User: The target is Isochorismatase-like domain-containing protein.

Target sequence: MQRFTRRFLAACAFSGIVASSGALAENHPTIRAMSGATPTSQLPVGKTALLVIDFQNEYFTGKMPIPDGAAALANTRKLIAFADEHKMPVFHVQHIAPAGSAVFAKDGESVKFHPDMQPRAQDVVLQKTTVSVFGSTDLDKRLKRAGIENLIISGLMTHACVAGAARDAAPLGYNVLVASDASATRAITRVNGDAIDKDALHKAALAEVEDTFGDVMTTEQIINLPIR

Starting binder: ESDVEFVAREIRETIRKLQEGPDLGRDYKAVKSLQFRVAQLERAIAADPNATDDDRASLEEFERLADRYAEQYERMLAAQ

Structure prediction before any mutation:
Amino acid sequence: MQRFTRRFLAACAFSGIVASSGALAENHPTIRAMSGATPTSQLPVGKTALLVIDFQNEYFTGKMPIPDGAAALANTRKLIAFADEHKMPVFHVQHIAPAGSAVFAKDGESVKFHPDMQPRAQDVVLQKTTVSVFGSTDLDKRLKRAGIENLIISGLMTHACVAGAARDAAPLGYNVLVASDASATRAITRVNGDAIDKDALHKAALAEVEDTFGDVMTTEQIINLPIR
Amino acid sequence: ESDVEFVAREIRETIRKLQEGPDLGRDYKAVKSLQFRVAQLERAIAADPNATDDDRASLEEFERLADRYAEQYERMLAAQ
Repeated sequence: MQRFTRRFLAACAFSGIVASSGALAENHPTIRAMSGATPTSQLPVGKTALLVIDFQNEYFTGKMPIPDGAAALANTRKLIAFADEHKMPVFHVQHIAPAGSAVFAKDGESVKFHPDMQPRAQDVVLQKTTVSVFGSTDLDKRLKRAGIENLIISGLMTHACVAGAARDAAPLGYNVLVASDASATRAITRVNGDAIDKDALHKAALAEVEDTFGDVMTTEQIINLPIR
Repeated sequence: ESDVEFVAREIRETIRKLQEGPDLGRDYKAVKSLQFRVAQLERAIAADPNATDDDRASLEEFERLADRYAEQYERMLAAQ
């Protein structure tokens, strides 16, 4: 671990980021763009999956209500219809915590899927105990076995389980597309008292994804991608 | 299939893609994936009581290859 971590960090240090040029032009390109990556322009037939993260009651009627959760849910339903149209597998992710936990307790009601986002018989359900779905499920094996190379990611919360999935999927070799308007988050008051509102946190999380891990597109942009 | 076998196969597939010739955009992702998967293999071997000396030798070879491809990519990027 530490040997690879040191070599990985050294390789990243030589990436050639040129910060001074961006300051003059009021332009700060993503690391991905500076590294030669181009935005997704099409989705290959039979190689794309939809990941639907944590549309659970905790984020609606539980302890962590997400103001834009209903809008994200509605856009995710459009992505599911798009996936059905093109025979893309749909994976529903459910966060589970031990009985009695403050949030997502497996013995409570808040852990359950939202009434309007129930997995269908053909959908795959994955239960996770970590922020990233890749940290506590066999999703990577399932995706590779199915020949999946592209992941469309939607869900809750943008900065946590959505960003975590994107962060892990990228080094696992997936082309990541986060659906910006099919994801949402909440405001957070830091322990020191500082607050960040939901829109600022959402925007920052999406920028982090786009900088290093994958593309960020609206639901409409994703649905209009050519399927080839 | 064991975790060791799975991760080793993914490493070989990633190396195969890198061997198809230089492509700056693809190689960015492939080098990052190779580095990540090699770290993953090390952990899988450490956790697997049935891991063999052949698995450990493969890990060492993959570590050297990962370093080589990372250096090659960095040289390509600098020449851009």

All structures and binding effects discussed here are computed predictions, not experimental measurements.

Is F36H+E74Q predicted to improve the binder's recognition of the target?

Expert: Yes, predicted recognition improves. On binder helix 2, Phe36 rests against target Pro171 and Leu172, whereas the smaller, more polar His36 keeps only Pro171. Position 74, on helix 3, loses its negative charge and has no lasting target contact before or after. The contacts do not explain the gain, and neither mutation can take sole credit. This variant becomes the incumbent, the design to build on.

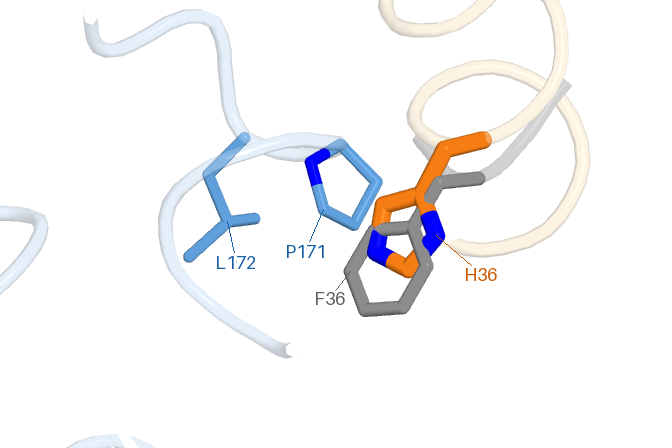
F36H beside target Pro171 and Leu172, with the old side chain gray, the new one orange and target residues blue. Each close-up shows one of several predicted models, with close polar atoms joined by dashes; a bond that most other predictions lack is treated as absent in the text.

User: Is the Y28F+R37K variant predicted to bind more strongly?

Expert: No, it is predicted to bind far more weakly, with no reliable placement on the target. In the incumbent, binder Tyr28 leans on target Ser35. Binder Arg37, also on helix 2, forms a salt bridge with target Asp140 and both touches Leu172 and hydrogen-bonds to its backbone. Lysine keeps the charge but may not reproduce arginine's spread of hydrogen bonds, although Tyr28's lost hydroxyl could also matter.

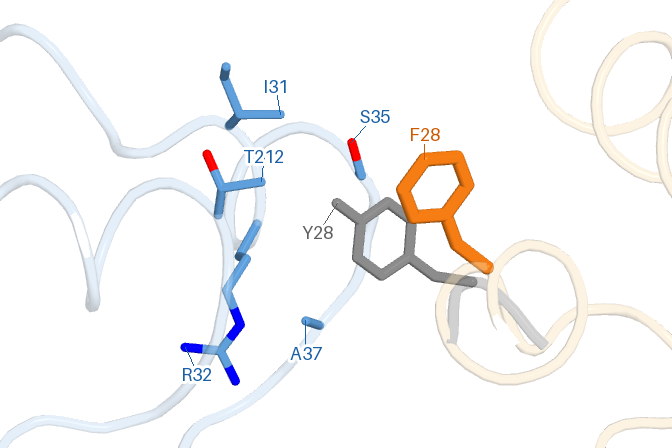
Y28F overlaid on the earlier pose, near target Ile31, Arg32, Ser35, Ala37 and Thr212.

User: Does D3E+S33A undermine what the incumbent does well?

Expert: Yes, it severely undermines predicted binding and leaves the binder's position uncertain. Asp3, on binder helix 1, pairs with target Lys141, and Ser33, on binder helix 2, hydrogen-bonds to the backbone of target Pro171. Alanine removes the hydroxyl, while glutamate moves the charge outward. Either could be responsible.

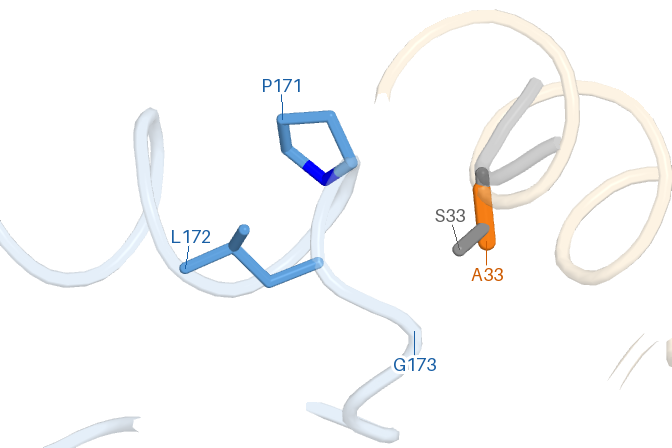
S33A beside target Pro171, Leu172 and Gly173.

User: Is K17R+L24F expected to keep, gain or lose binding?

Expert: It is expected to lose binding. Binder Lys17 grazes target Glu149 and binder Leu24 sits against target Gly36, but neither replacement holds a contact. Binder Gly25 also loses its backbone hydrogen bond to Gly36, and binder Tyr28 and Tyr73 let go of target Ser35. Although binder His36 picks up target Leu172, the interface seems to loosen around Ser35.

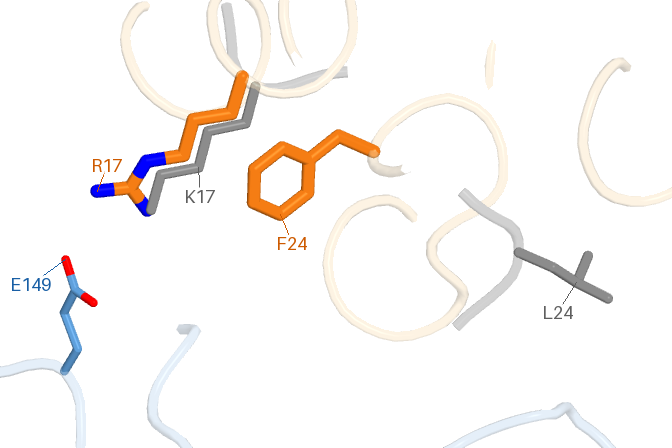
K17R+L24F with target Glu149, the old binder overlaid on the new pose.

User: Does D3E+R37L confer improved recognition?

Expert: No, predicted recognition worsens sharply, and no dependable complex emerges. Leucine can make neither binder Arg37's salt bridge to target Asp140 nor its side-chain hydrogen bond to Leu172. That is a plausible cause, but D3E may also disturb the pairing with target Lys141.

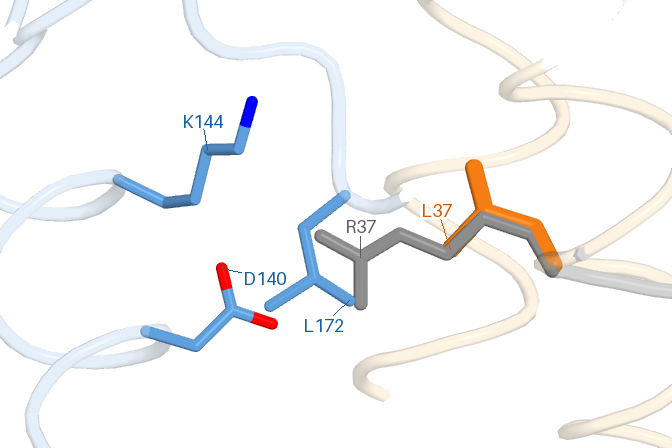
R37L overlaid on the earlier pose, near target Asp140, Lys144 and Leu172.

User: Is the S33F+H36N variant predicted to bind more strongly?

Expert: No, modelled binding is much weaker, and the new contacts cannot be trusted. Binder Ser33 and His36 both meet target Pro171. Phenylalanine replaces a small hydrogen-bond donor with a ring that may crowd the target backbone, while asparagine offers the proline less surface than histidine.

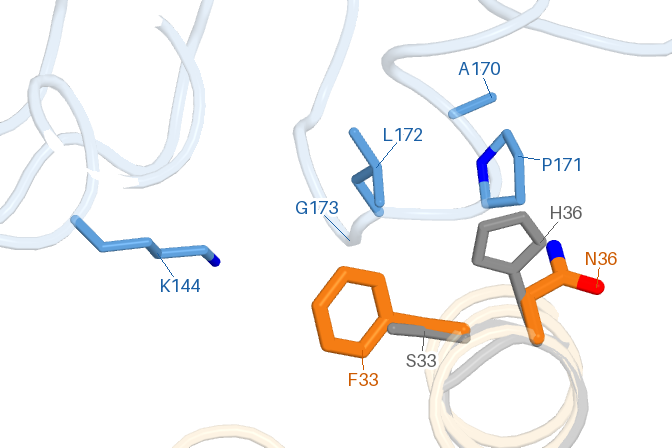
S33F+H36N overlaid on the earlier pose, near target Lys144 and Ala170 through Gly173.

User: Does Y28Q+S33Q undermine the incumbent's hold on the target?

Expert: Yes, the predicted hold is greatly weakened, with no settled binding arrangement. Binder position 28 gives up its aromatic ring beside target Ser35. Glutamine at binder position 33 can still donate a hydrogen bond, but may be too long for serine's place beside target Pro171.

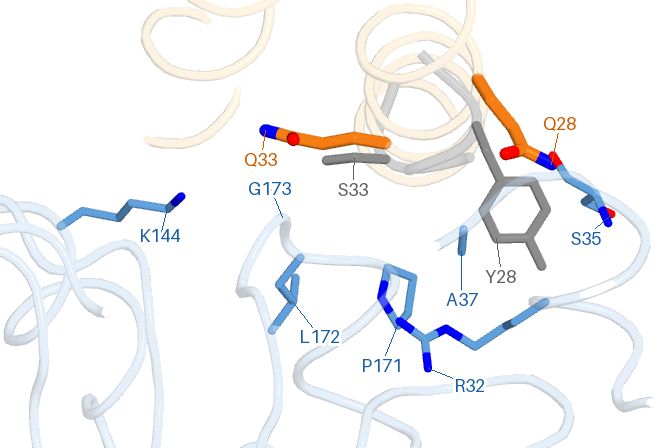
Y28Q+S33Q with target residues including Ser35, Pro171 and Gly173.

User: Should K29Q+S33T keep, gain or lose binding?

Expert: It is predicted to gain binding. Binder Thr33 retains the hydrogen bond to target Pro171's backbone, adds one to Gly173's, and nestles against both residues. Threonine keeps serine's short reach and adds a methyl group, which probably suits this snug site. Binder position 29 trades a light touch on target Tyr174 and Asn175 for one on Ala170. The two effects are not separated, and both mutations enter the incumbent.

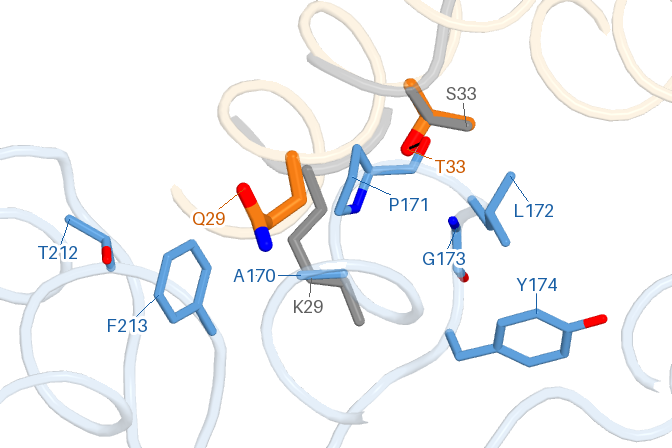
K29Q+S33T with target Ala170 through Tyr174, Thr212 and Phe213.

User: Does D3Y+H36I improve recognition of the target?

Expert: No, computed recognition is far worse, and the binder finds no convincing position. Tyrosine removes the charge that binder Asp3 offers target Lys141. Isoleucine puts a branched side chain where the flat ring of binder His36 meets target Pro171, which may fit poorly.

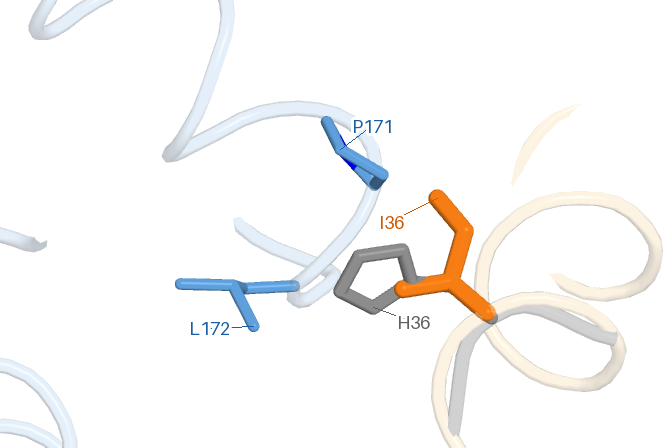
H36I overlaid on the earlier pose, beside target Pro171 and Leu172.

User: Is the F6Y+L24E variant predicted to bind more strongly?

Expert: No, it is predicted to bind far more weakly, with its orientation unresolved. Phe6, on binder helix 1, lies against target Asp140, Lys141 and Lys144, where an added hydroxyl might not fit. Glutamate also puts a charge where binder Leu24 covers target Gly36, and burying an unpaired charge is generally costly.

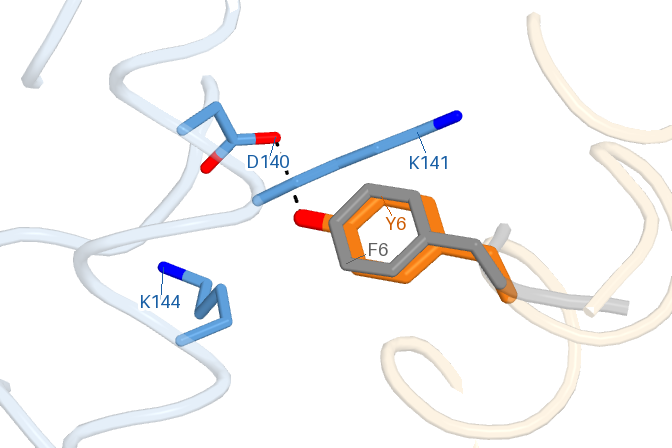
F6Y beside target Asp140, Lys141 and Lys144.

User: Does F6D+K17V undermine what the incumbent does well?

Expert: Yes, predicted binding suffers badly, and no credible docking remains. Aspartate might seem suited to target Lys141 and Lys144, but it sacrifices binder Phe6's broad packing surface and could repel target Asp140. Valine replaces binder Lys17, on helix 1, which only brushes target Glu149, though its share of the loss is unknown.

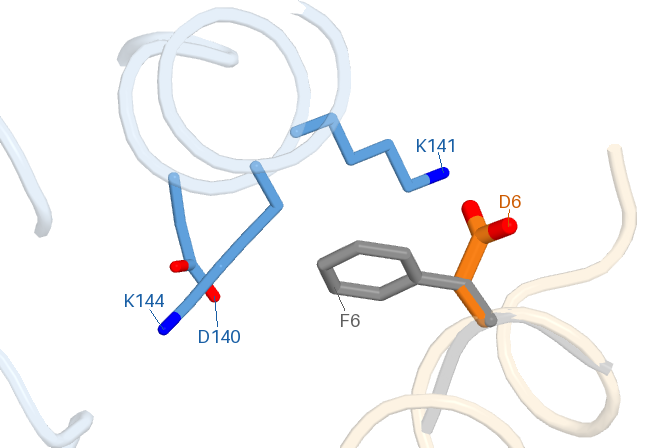
F6D overlaid on the earlier pose, near target Asp140, Lys141 and Lys144.

User: Is F6D+T33L expected to keep, gain or lose binding?

Expert: A large loss is expected, and the complex is too uncertain to describe. The ring of binder Phe6 is again gone. Leucine also lacks the hydroxyl that binder Thr33 offers the backbone of target Pro171 and Gly173, so two separate patches may be disrupted together.

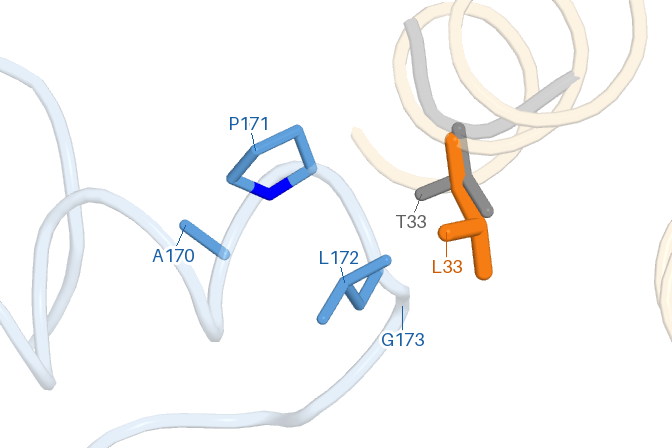
T33L overlaid on the earlier pose, beside target Ala170 through Gly173.

User: Does I11V+R26I confer improved recognition?

Expert: No, predicted recognition worsens. Neither binder position, 11 on helix 1 or 26 on helix 2, steadily touches the target before or after. Yet binder Leu24 leaves target Gly36, and binder Thr33 and Tyr73 lose their hydrogen bonds to target Gly173 and Ser35, respectively. This suggests an indirect effect, perhaps a shift in the binder's helices.

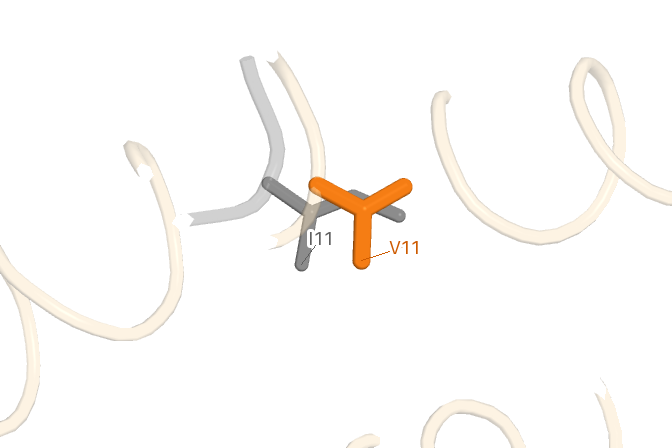
I11V, with no target residue close enough to draw.

User: Is the K32Q+Q72R variant predicted to bind more strongly?

Expert: Yes, it is predicted to bind more strongly. Binder Lys32, on helix 2, has no lasting contact, while Gln32 just reaches target Pro171. Position 72, on helix 3, stays uninvolved. Binder Gln29 now settles against target Gly173 and hydrogen-bonds to the Tyr174 backbone, so the benefit may come through this neighbour. Both mutations join the incumbent, with neither singled out as the cause.

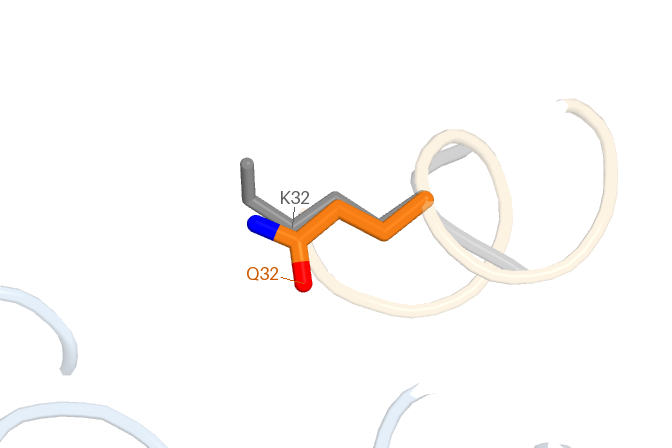
K32Q, with no target residue near enough to be shown.

User: Does R37Q+Y73A undermine the incumbent's interface?

Expert: Yes, it heavily undermines predicted binding. Binder Gln37 loses arginine's links to target Asp140 and Leu172, and Ala73, on binder helix 3, loses the hydrogen bond to target Ser35. Binder Phe6 also parts from target Asp140, and binder Gln29 from target Gly173. Any relief from removing a positive charge near target Lys144 is apparently outweighed.

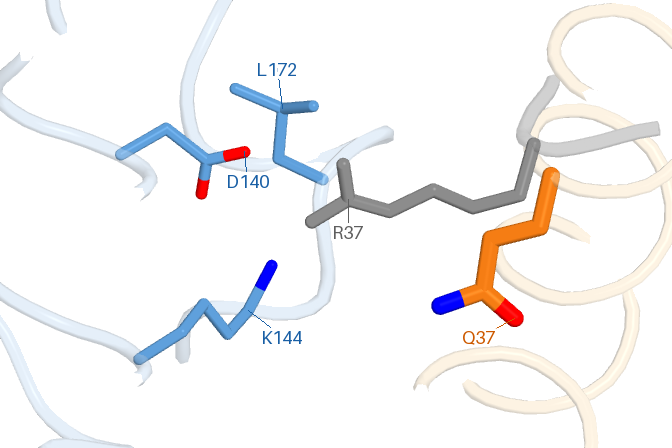
R37Q beside target Asp140, Lys144 and Leu172.

User: Which design is best overall, and what does this target want from a binder?

Expert: The best carries K29Q+K32Q+S33T+F36H+Q72R+E74Q. It is predicted to bind far better than the start, with a confidently modelled interface.

Final binder: ESDVEFVAREIRETIRKLQEGPDLGRDYQAVQTLQHRVAQLERAIAADPNATDDDRASLEEFERLADRYAERYQRMLAAQ

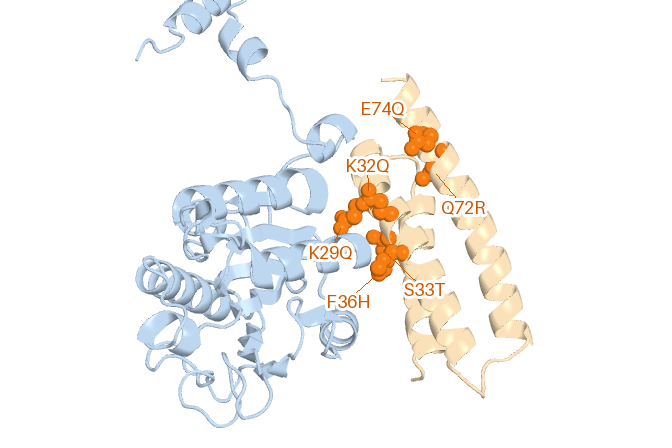
The final complex, with the target pale blue, the binder pale orange and side chains that differ from the start as orange spheres.

The predictions favor polar side chains on binder helix 2 that reach the target backbone from Ala170 to Tyr174. Gln29 and the short, hydroxyl-bearing Thr33 supply hydrogen bonds there, His36 sets a ring against target Pro171, and Arg37 links target Leu172 to Asp140.

On binder helix 1, they favor the nonpolar ring of Phe6, flanked by acidic Asp3 and Glu10, which pair with target Lys141 and Lys144. Around target Arg32, Ser35 and Gly36, they favor packing from binder Leu24, Tyr28 and Leu77, plus a hydrogen bond from Tyr73.

The predictions discourage replacing binder Arg37, even with lysine, putting alanine or a large side chain at 33, and altering Asp3, Phe6, Leu24 or Tyr28. Positions without target contacts can matter too. Because every variant carries a pair of mutations, these single-position preferences remain inferences.